Target, a bacterial DUF3846 domain-containing protein: MAAETKRLGLIELTGKHLLEGLSRMKAFLIDPAARTVTAYNFYGHQDDIAKAIECSDVHSIRVTSNETLYVDDNGLFNDEKLDHPWELVGYDSPLVGKALLLGCDAAGDIVPSNYERIKEMVFWRTEAEASVMFSWR

Starting binder, a nanobody (VHH): QVQLQESGGGLVQAGGSLRLSCAASGTTSRIFLMGWYRQAPGKERELVAGITSHGSTKYADSVKSRFTISRDNAKNTVYLQMNSLKPEDTAVYYCAADVLLGLVEKYWGQGTQVTVSS

Here is the predicted structure of the unmutated complex.
């Protein structure tokens, strides 16, 4: 019963994703408001990344030869996102908004990521620090 | 300490063009945001245009399609191409640069006057 119920639910969800040509990709979602970096099931093509991280335009950051981090390209200009700044080790700008880590292959196509070390590369800034960092707004 | 050297202001007739430049020096840290603000007499300073180190831009609505911001990261220099100038663009234009030094530090230029005559 439970396996069949899960199977029927999975069949409906899987069927929808198959009809759209989508498959599940393991990614990592950075959520600065929640202060979490978690494994994330990404369904979509590269064009769907902006929706997953809730922005209009995406900027990509090469983390390793095989790992790309997608961030809000215009986040520093979005007042709603400035309360939860964060930093990526080795990157010389504060970041705001959600981000998604995916793997990339030699052709530049997105692939699943198992790069757990991303969890060690994210520094959260406090709301007090955000107020000083973005006092121009 | 970061120093900002502005140039390119002046007097121009309505419909004309100016190009402002601002070179930053005095830091080894990347300037992650550069931009232009302006202040007309009796008004508050307002953002005109900003550009990040990776090329993302923002414009005030009043200058969209007329002004273009660009930067040369190797020279730490930002440019503002101002076309189709209007008398309401008359203001002191200030360059700004933001650097991440533990916290964000914002630096200002001394300002350059832009005057648009009708």
């Amino acid at each position: 019963m439970a396996a069949e119920t899960k199977r029927l639910g999975l069949i409906e969800l899987t069927g929808k994703h198959l009809l759209e040509g989508l498959s599940r990709m393991k990614a990592f979602l950075i959520d600065p408001a929640a202060r979490t970096v978690t494994a994330y099931n990404f369904y979509g093509h590269q064009d769907d990344i902006a929706k997953a991280i809730e922005c209009s335009d995406v900027h990509s950051i090469r983390v390793t030869s095989n790992e790309t981090l997608y961030v809000d390209d215009n986040g520093l200009f979005n007042d709603e996102k400035l309360d939860h700044p964060w930093e990526l080790v080795g990157y010389d700008s504060p970041l705001v908004g959600k981000a998604l880590l995916l793997g990339c292959d030699a052709a530049g196509d997105i692939v699943p990521s198992n790069y757990e070390r991303i969890k060690e590369m994210v520094f959260w800034r406090t709301e007090a620090e955000a107020s000083v960092m973005f006092s121009w707004r | 300490q970061v120093q900002l050297q502005e140039s390119g202001g002046g007097l121009v007739q309505a419909g004309g063009s100016l190009r402002l430049s601002c070179a930053a020096s005095g830091t080894t840290s990347r300037i992650f945001l550069m931009g232009w603000y302006r202040q007309a007499p009796g008004k508050e300073r307002e953002l005109v245009a900003g550009i990040t180190s990776h090329g993302s831009t923002k414009y005030a609505d009043s200058v969209k399609s007329r002004f273009t911001i660009s930067r040369d990261n190797a020279k730490n220099t930002v440019y503002l191409q101002m076309n189709s100038l209007k008398p309401e663009d008359t203001a002191v234009y200030y360059c700004a640069a933001d650097v991440l030094l533990g916290l964000v530090e914002k630096y200002w230029g001394q300002g350059t006057q832009v005057t648009v005559s009708s």

The site on the target is mostly loops, mixing acidic residues (Asp73, Asp92) with hydrophobic ones (Leu76, Phe77, Pro94, Met133, Trp136). All three of the binder's CDR loops reach it. Numbering runs sequentially along each chain rather than following an antibody scheme. Every structure and change in binding here is a computational prediction, unconfirmed by measurement. Each variant is built on, and compared with, the best design so far, called the incumbent.

## Position 51

The binder's Ile51, in CDR2, only grazes the target's Phe77. What does swapping it for its isomer, I51L, do?

The variant is predicted to bind far better and becomes the incumbent. Leu51 still only grazes Phe77, but the binder's Asp98 now rests on the target's Trp136, while binder Lys106 leaves that ring to hydrogen-bond with target Ser135. The effect may be indirect, since these contacts hardly explain its size.

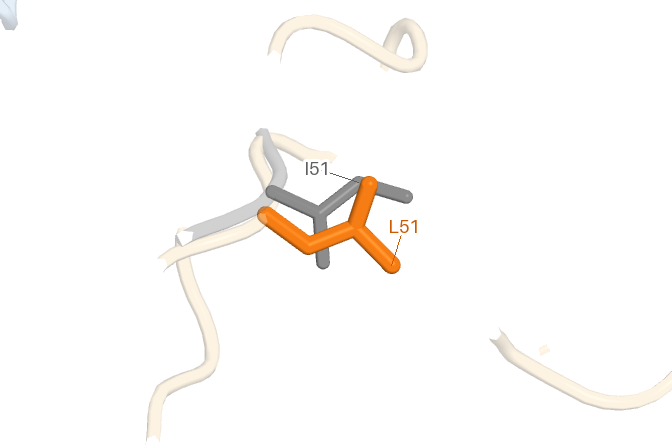
I51L, with no target residue near enough to draw; close-ups show old side chains in gray, new ones in orange and target residues in blue. Each close-up shows one of several predicted models, with close polar atoms joined by dashes; some don't hold up in repeat predictions, and the text doesn't count them.

## Positions 100, 102 and 106

In CDR3, Leu100 lies against the target's Glu87, Asp92, Ser93 and Pro94, Gly102 hydrogen-bonds through its backbone to target Arg125, and Lys106 bonds to Ser135. How does L100H/G102Q/K106V fare?

It is predicted to bind far worse, and no reliable pose emerges. Losing glycine's flexibility or either of the other side chains could be responsible.

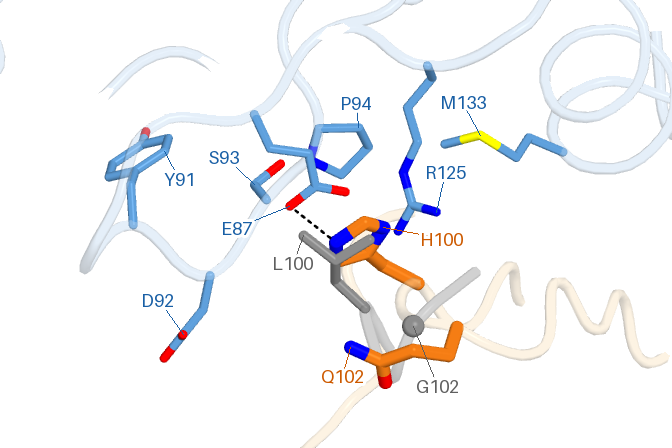
L100H/G102Q beside the target's Glu87, Asp92, Pro94 and Arg125.

## Positions 53 and 56

The binder's Ser53 has no steady partner, and Ser56 hydrogen-bonds to the target's Asn74. What happens when S53K/S56R brings positive charges to this acidic region?

The pair is predicted to impair binding and is dropped. Lys53 forms a salt bridge with target Asp92, and Arg56 with Asp57 and Asp73. However, binder His54 trades its bond to the Asp73 backbone for one to His59, and binder Leu103 loses the target's Glu129 and Met133. These shifts may offset the new bridges.

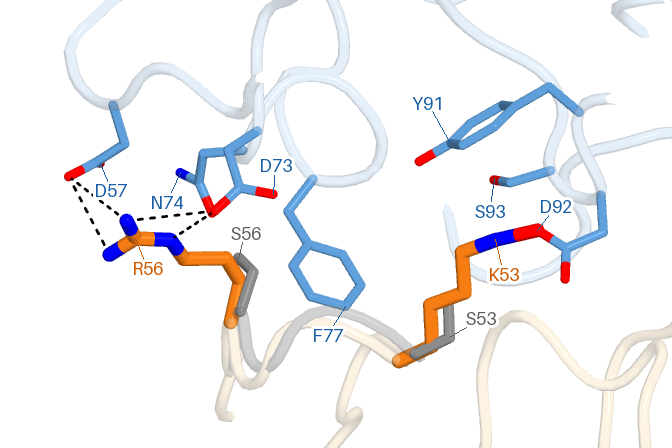
S53K/S56R with the target's Asp57, Asp73 and Asp92.

## Positions 100 and 103

The binder's Leu100 covers the target's Glu87 and Asp92 to Pro94, while Leu103 touches Arg125, Glu129 and Met133. What comes of L100I/L103D?

This is a far poorer predicted binder. Asp103 pairs with target Arg125, but Ile100 merely brushes its neighbors, and binder Leu33 and Asp98 both lose Trp136. One salt bridge apparently cannot replace so much packing.

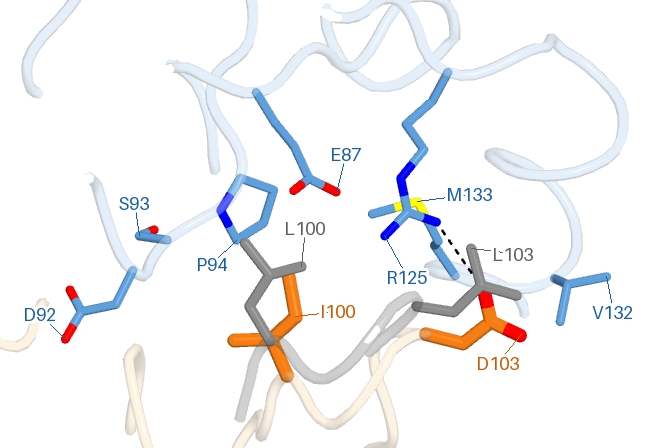
L100I/L103D near the target's Asp92, Pro94, Arg125 and Met133.

## Positions 54, 57 and 58

The binder's His54 leans on the target's His59 and hydrogen-bonds to Asp73. Thr57 grazes the target's Phe77, and Lys58 lies against it. Where does H54Q/T57F/K58Y lead?

The variant is predicted to bind worse. Gln54 keeps histidine's partners and adds target Tyr91, Phe57 makes only glancing contact, and Tyr58 stays on Phe77. Binder Lys106 loses Ser135, but the contacts offer no clear cause.

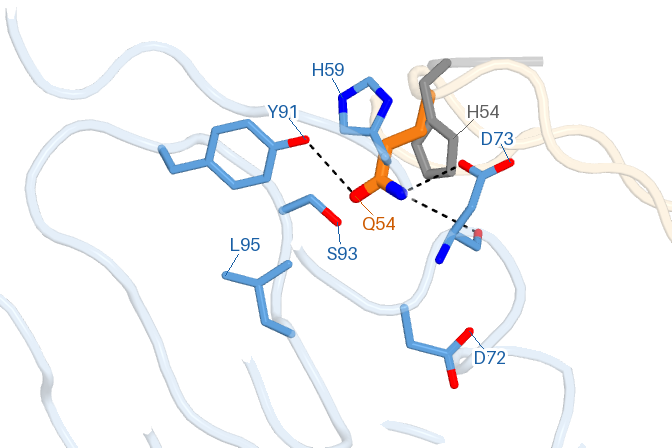
H54Q with the target's His59, Asp73 and Tyr91.

## Positions 53 and 100

The binder's Ser53 still lacks a partner, and Leu100 still sits on the target patch around Pro94. How does S53K/L100W compare?

It is predicted to improve binding, and both edits carry forward. Lys53 bridges to target Asp92, while Trp100 keeps leucine's contacts and reaches Met133. Binder His54 shifts its hydrogen bonds from Asp73 to His59 and Tyr91. The broad indole ring plausibly covers the patch more fully, though credit cannot be divided between the edits.

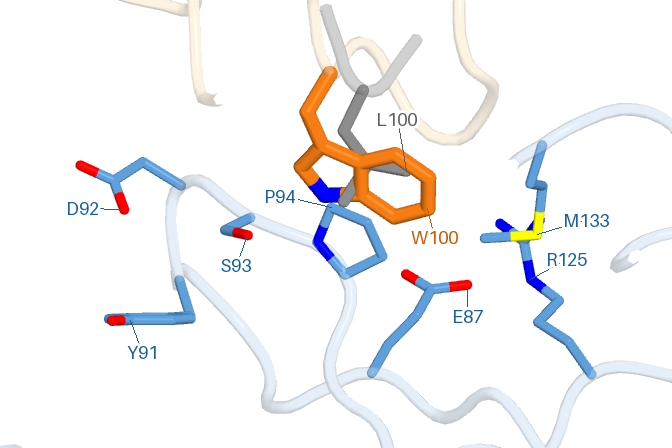
L100W against the target's Glu87, Asp92, Pro94 and Met133.

## Position 104

The binder's Val104 rests on the target's Met133. Does a hydroxyl, introduced by V104T, matter?

Predicted binding is about the same, so the incumbent stays. Thr104 keeps the packing and hydrogen-bonds to the Met133 backbone. That bond may only repay the cost of taking the hydroxyl out of water.

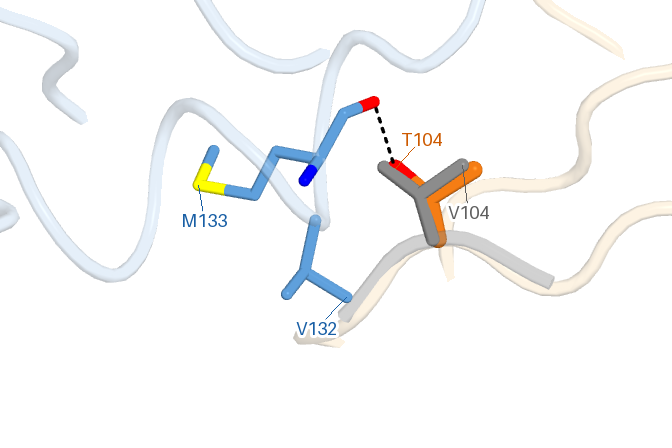
V104T beside the target's Val132 and Met133.

## Position 54

The binder's His54 now hydrogen-bonds to the target's His59 and Tyr91. What does the larger ring of H54Y bring?

The variant is predicted to bind about as well and is not kept. Tyr54 lies against His59 and Tyr91 and bonds to Tyr91 and Asp92, seemingly an even trade.

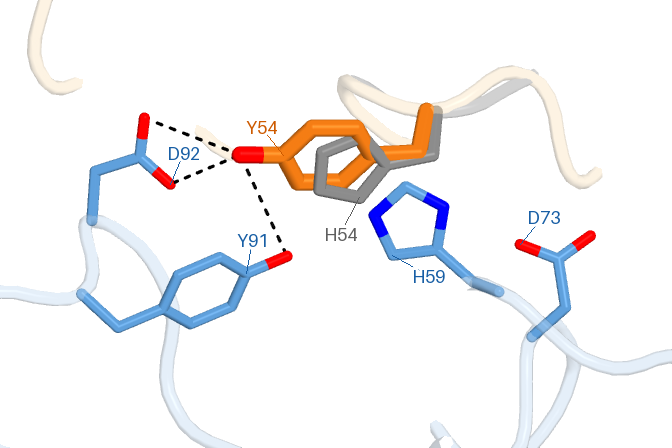
H54Y among the target's His59, Tyr91 and Asp92.

## Positions 32, 56 and 57

In CDR1, Phe32 nestles against the target's Leu76, Ser93, Pro94 and Trp136. Binder Ser56 bonds to Asn74, and Thr57 skims Phe77. What follows from F32E/S56I/T57Y?

The edits are predicted to impair binding severely, leaving no dependable pose. A carboxylate in a largely hydrophobic spot near target Asp92 is a likely cause, although it is not tested alone.

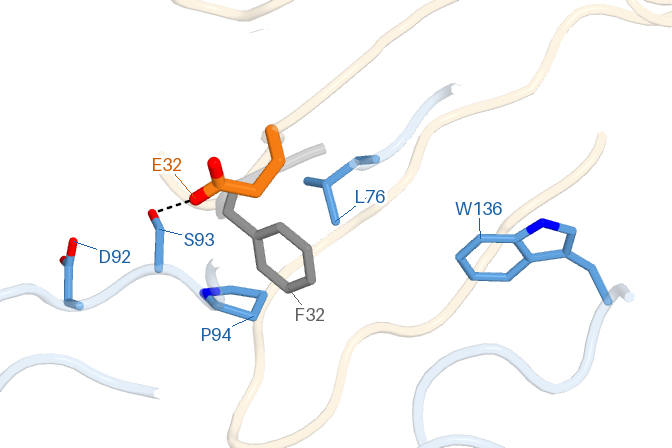
F32E with the target's Leu76, Asp92, Pro94 and Trp136.

## Position 30

The binder's Arg30 lies against the target's Asp92. What is the effect of R30T?

Predicted binding barely moves, and Arg30 stays. Thr30 has no lasting target contact, suggesting that the arginine contributes little, perhaps because Lys53 already pairs with Asp92.

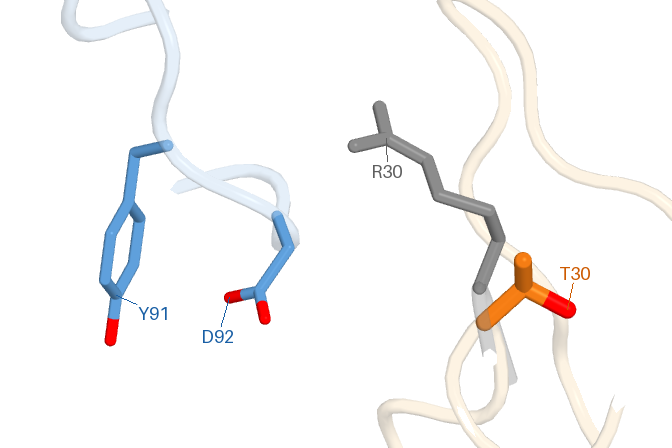
R30T near the target's Tyr91 and Asp92.

## Position 54 again

The binder's His54, bonded to the target's His59 and Tyr91, is also near Asp73. How does a positive charge, H54R, fare?

It is an equally good predicted binder, and the incumbent stands. Arg54 retains both partners, forms a salt bridge with Asp73 and bonds to the backbone of Asp72 and Asp73. Immobilizing a long, well-hydrated side chain may cancel those gains.

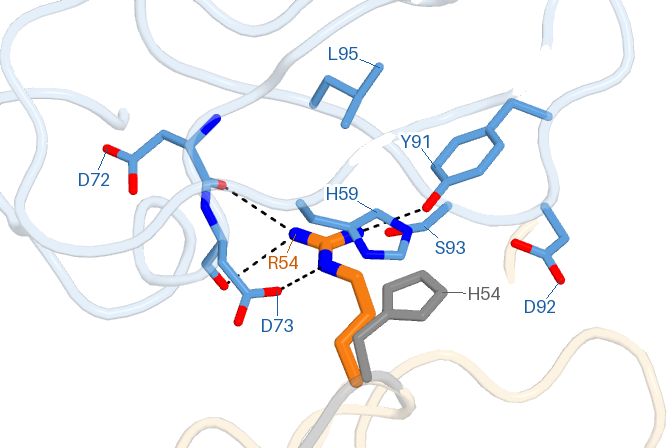
H54R with the target's His59, Asp72, Asp73 and Tyr91.

## Position 104 again

The binder's Val104 still sits on the target's Met133. What does the extra carbon of V104L do?

The variant is predicted to bind far worse. Leu104 touches Met133 and Phe134, but binder Phe32 and Leu33 both lose the target's Trp136. Since threonine is tolerated, the position probably needs a compact side chain, and leucine may disturb the fit nearby.

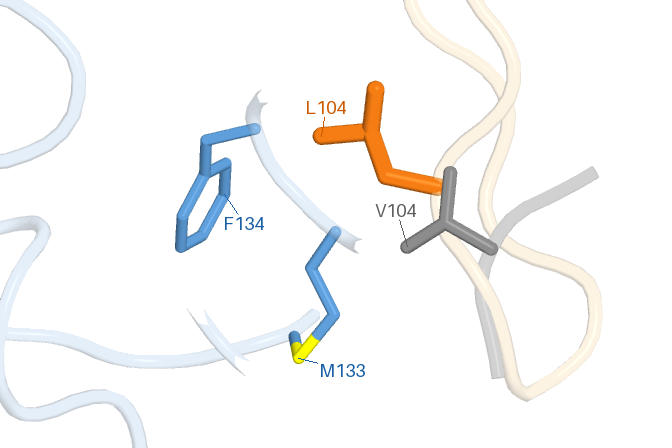
V104L against the target's Met133 and Phe134.

## Position 98

The binder's Asp98 touches the target's Trp136. What happens when D98W puts ring against ring?

Predicted binding is essentially unchanged, so the edit is set aside. Trp98 contacts Trp136 and hydrogen-bonds to Ser135, but binder Lys106 loses its own bond there, which looks like a simple exchange.

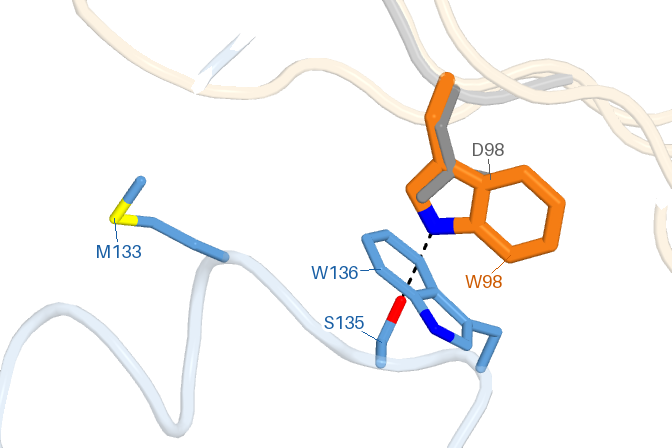
D98W beside the target's Ser135 and Trp136.

## Positions 58 and 100

The binder's Lys58 lies on the target's Phe77 and now bridges to Asp79, while Trp100 spans the patch from Glu87 to Met133. How does K58M/W100D compare?

It is a much poorer predicted binder, with no trustworthy pose. Methionine cannot form the bridge, and aspartate would bring a short, negative side chain toward target Glu87 and Asp92. Either could contribute.

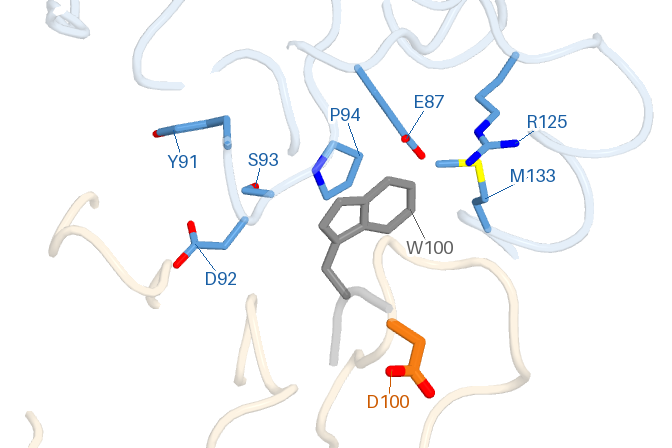
W100D near the target's Glu87, Asp92, Pro94 and Met133.

## Positions 56, 103 and 104

The binder's Ser56 bonds to the target's Asn74, Leu103 now has no steady partner, and Val104 rests on Met133. What does S56R/L103I/V104T yield?

The variant is predicted to bind better and becomes the incumbent. Arg56 bridges to target Asp57 and Asp73 and lies along Asn74 and Phe77. Ile103 makes no steady contact, and Thr104 bonds to the Met133 backbone. With V104T neutral alone, Arg56 is the likeliest contributor. Yet it also appears in the unfavorable S53K/S56R variant, so any benefit seems to depend on context.

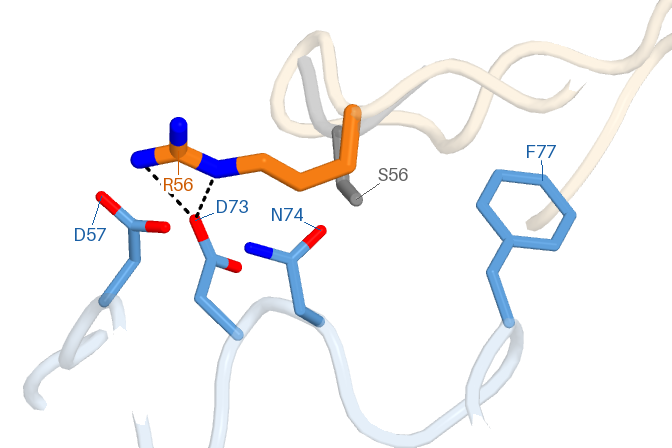
S56R with the target's Asp57, Asp73, Asn74 and Phe77.

## Positions 54, 56 and 100

The binder's His54 bonds to the target's His59 and Asp73, Arg56 bridges to Asp57 and Asp73, and Trp100 covers its patch, now including Arg125. What results from H54R/R56S/W100L?

This combination is predicted to bind far worse. Arg54 pairs with Asp73, but Ser56 cannot reach Asp57, and Leu100 touches only Ser93. As H54R was neutral earlier, the two reversions probably account for the drop.

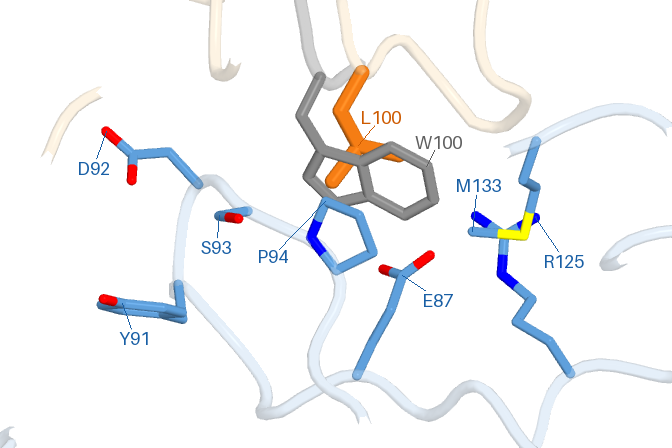
W100L with the target's Glu87, Ser93, Pro94 and Met133.

## Positions 30, 32 and 98

The binder's Arg30 touches the target's Asp92 and bonds to the Tyr91 backbone. Phe32 sits among Leu76, Ser93, Pro94 and Trp136, the last of which Asp98 also touches. How does R30M/F32L/D98S fare?

It is predicted to impair binding greatly, and no convincing pose is found. Positions 30 and 98 each tolerated another substitution, so suspicion falls on losing the Phe32 ring, though no variant isolates it.

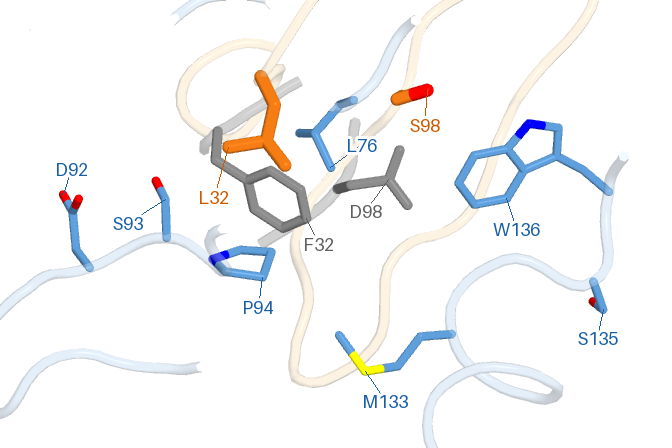
F32L/D98S near the target's Leu76, Pro94, Ser135 and Trp136.

## What this target wants

The best design carries I51L/S53K/S56R/L100W/L103I/V104T and is predicted to bind far better than the start.

Its sequence: QVQLQESGGGLVQAGGSLRLSCAASGTTSRIFLMGWYRQAPGKERELVAGLTKHGRTKYADSVKSRFTISRDNAKNTVYLQMNSLKPEDTAVYYCAADVWLGITEKYWGQGTQVTVSS

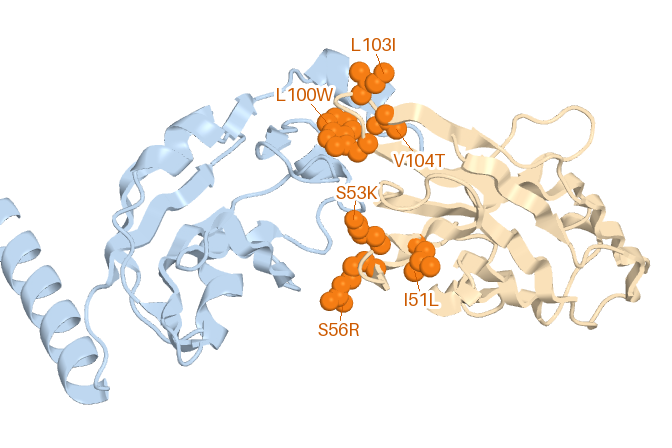
The final complex, with the target in pale blue, the binder in pale orange and side chains that differ from the start as orange spheres.

The predictions favor an aromatic center, with binder Phe32 and Trp100 around the target's Pro94, and binder Phe32 and Leu33 against Trp136. They also favor positive residues in CDR2, with Lys53 facing Asp92, Arg56 facing Asp57 and Asp73, and Lys58 facing Asp79, although these were only tested alongside other edits. Leucine is preferred to isoleucine at binder position 51 despite its slight contact, and position 104 suits a compact valine or threonine. Positions 30, 54 and 98 tolerate change.

The predictions argue against leucine at 104 and against combinations that replace Phe32, shrink Trp100 or put an acid at either position. Extra hydrogen bonds and salt bridges do not reliably improve predicted binding, especially when packing is lost elsewhere.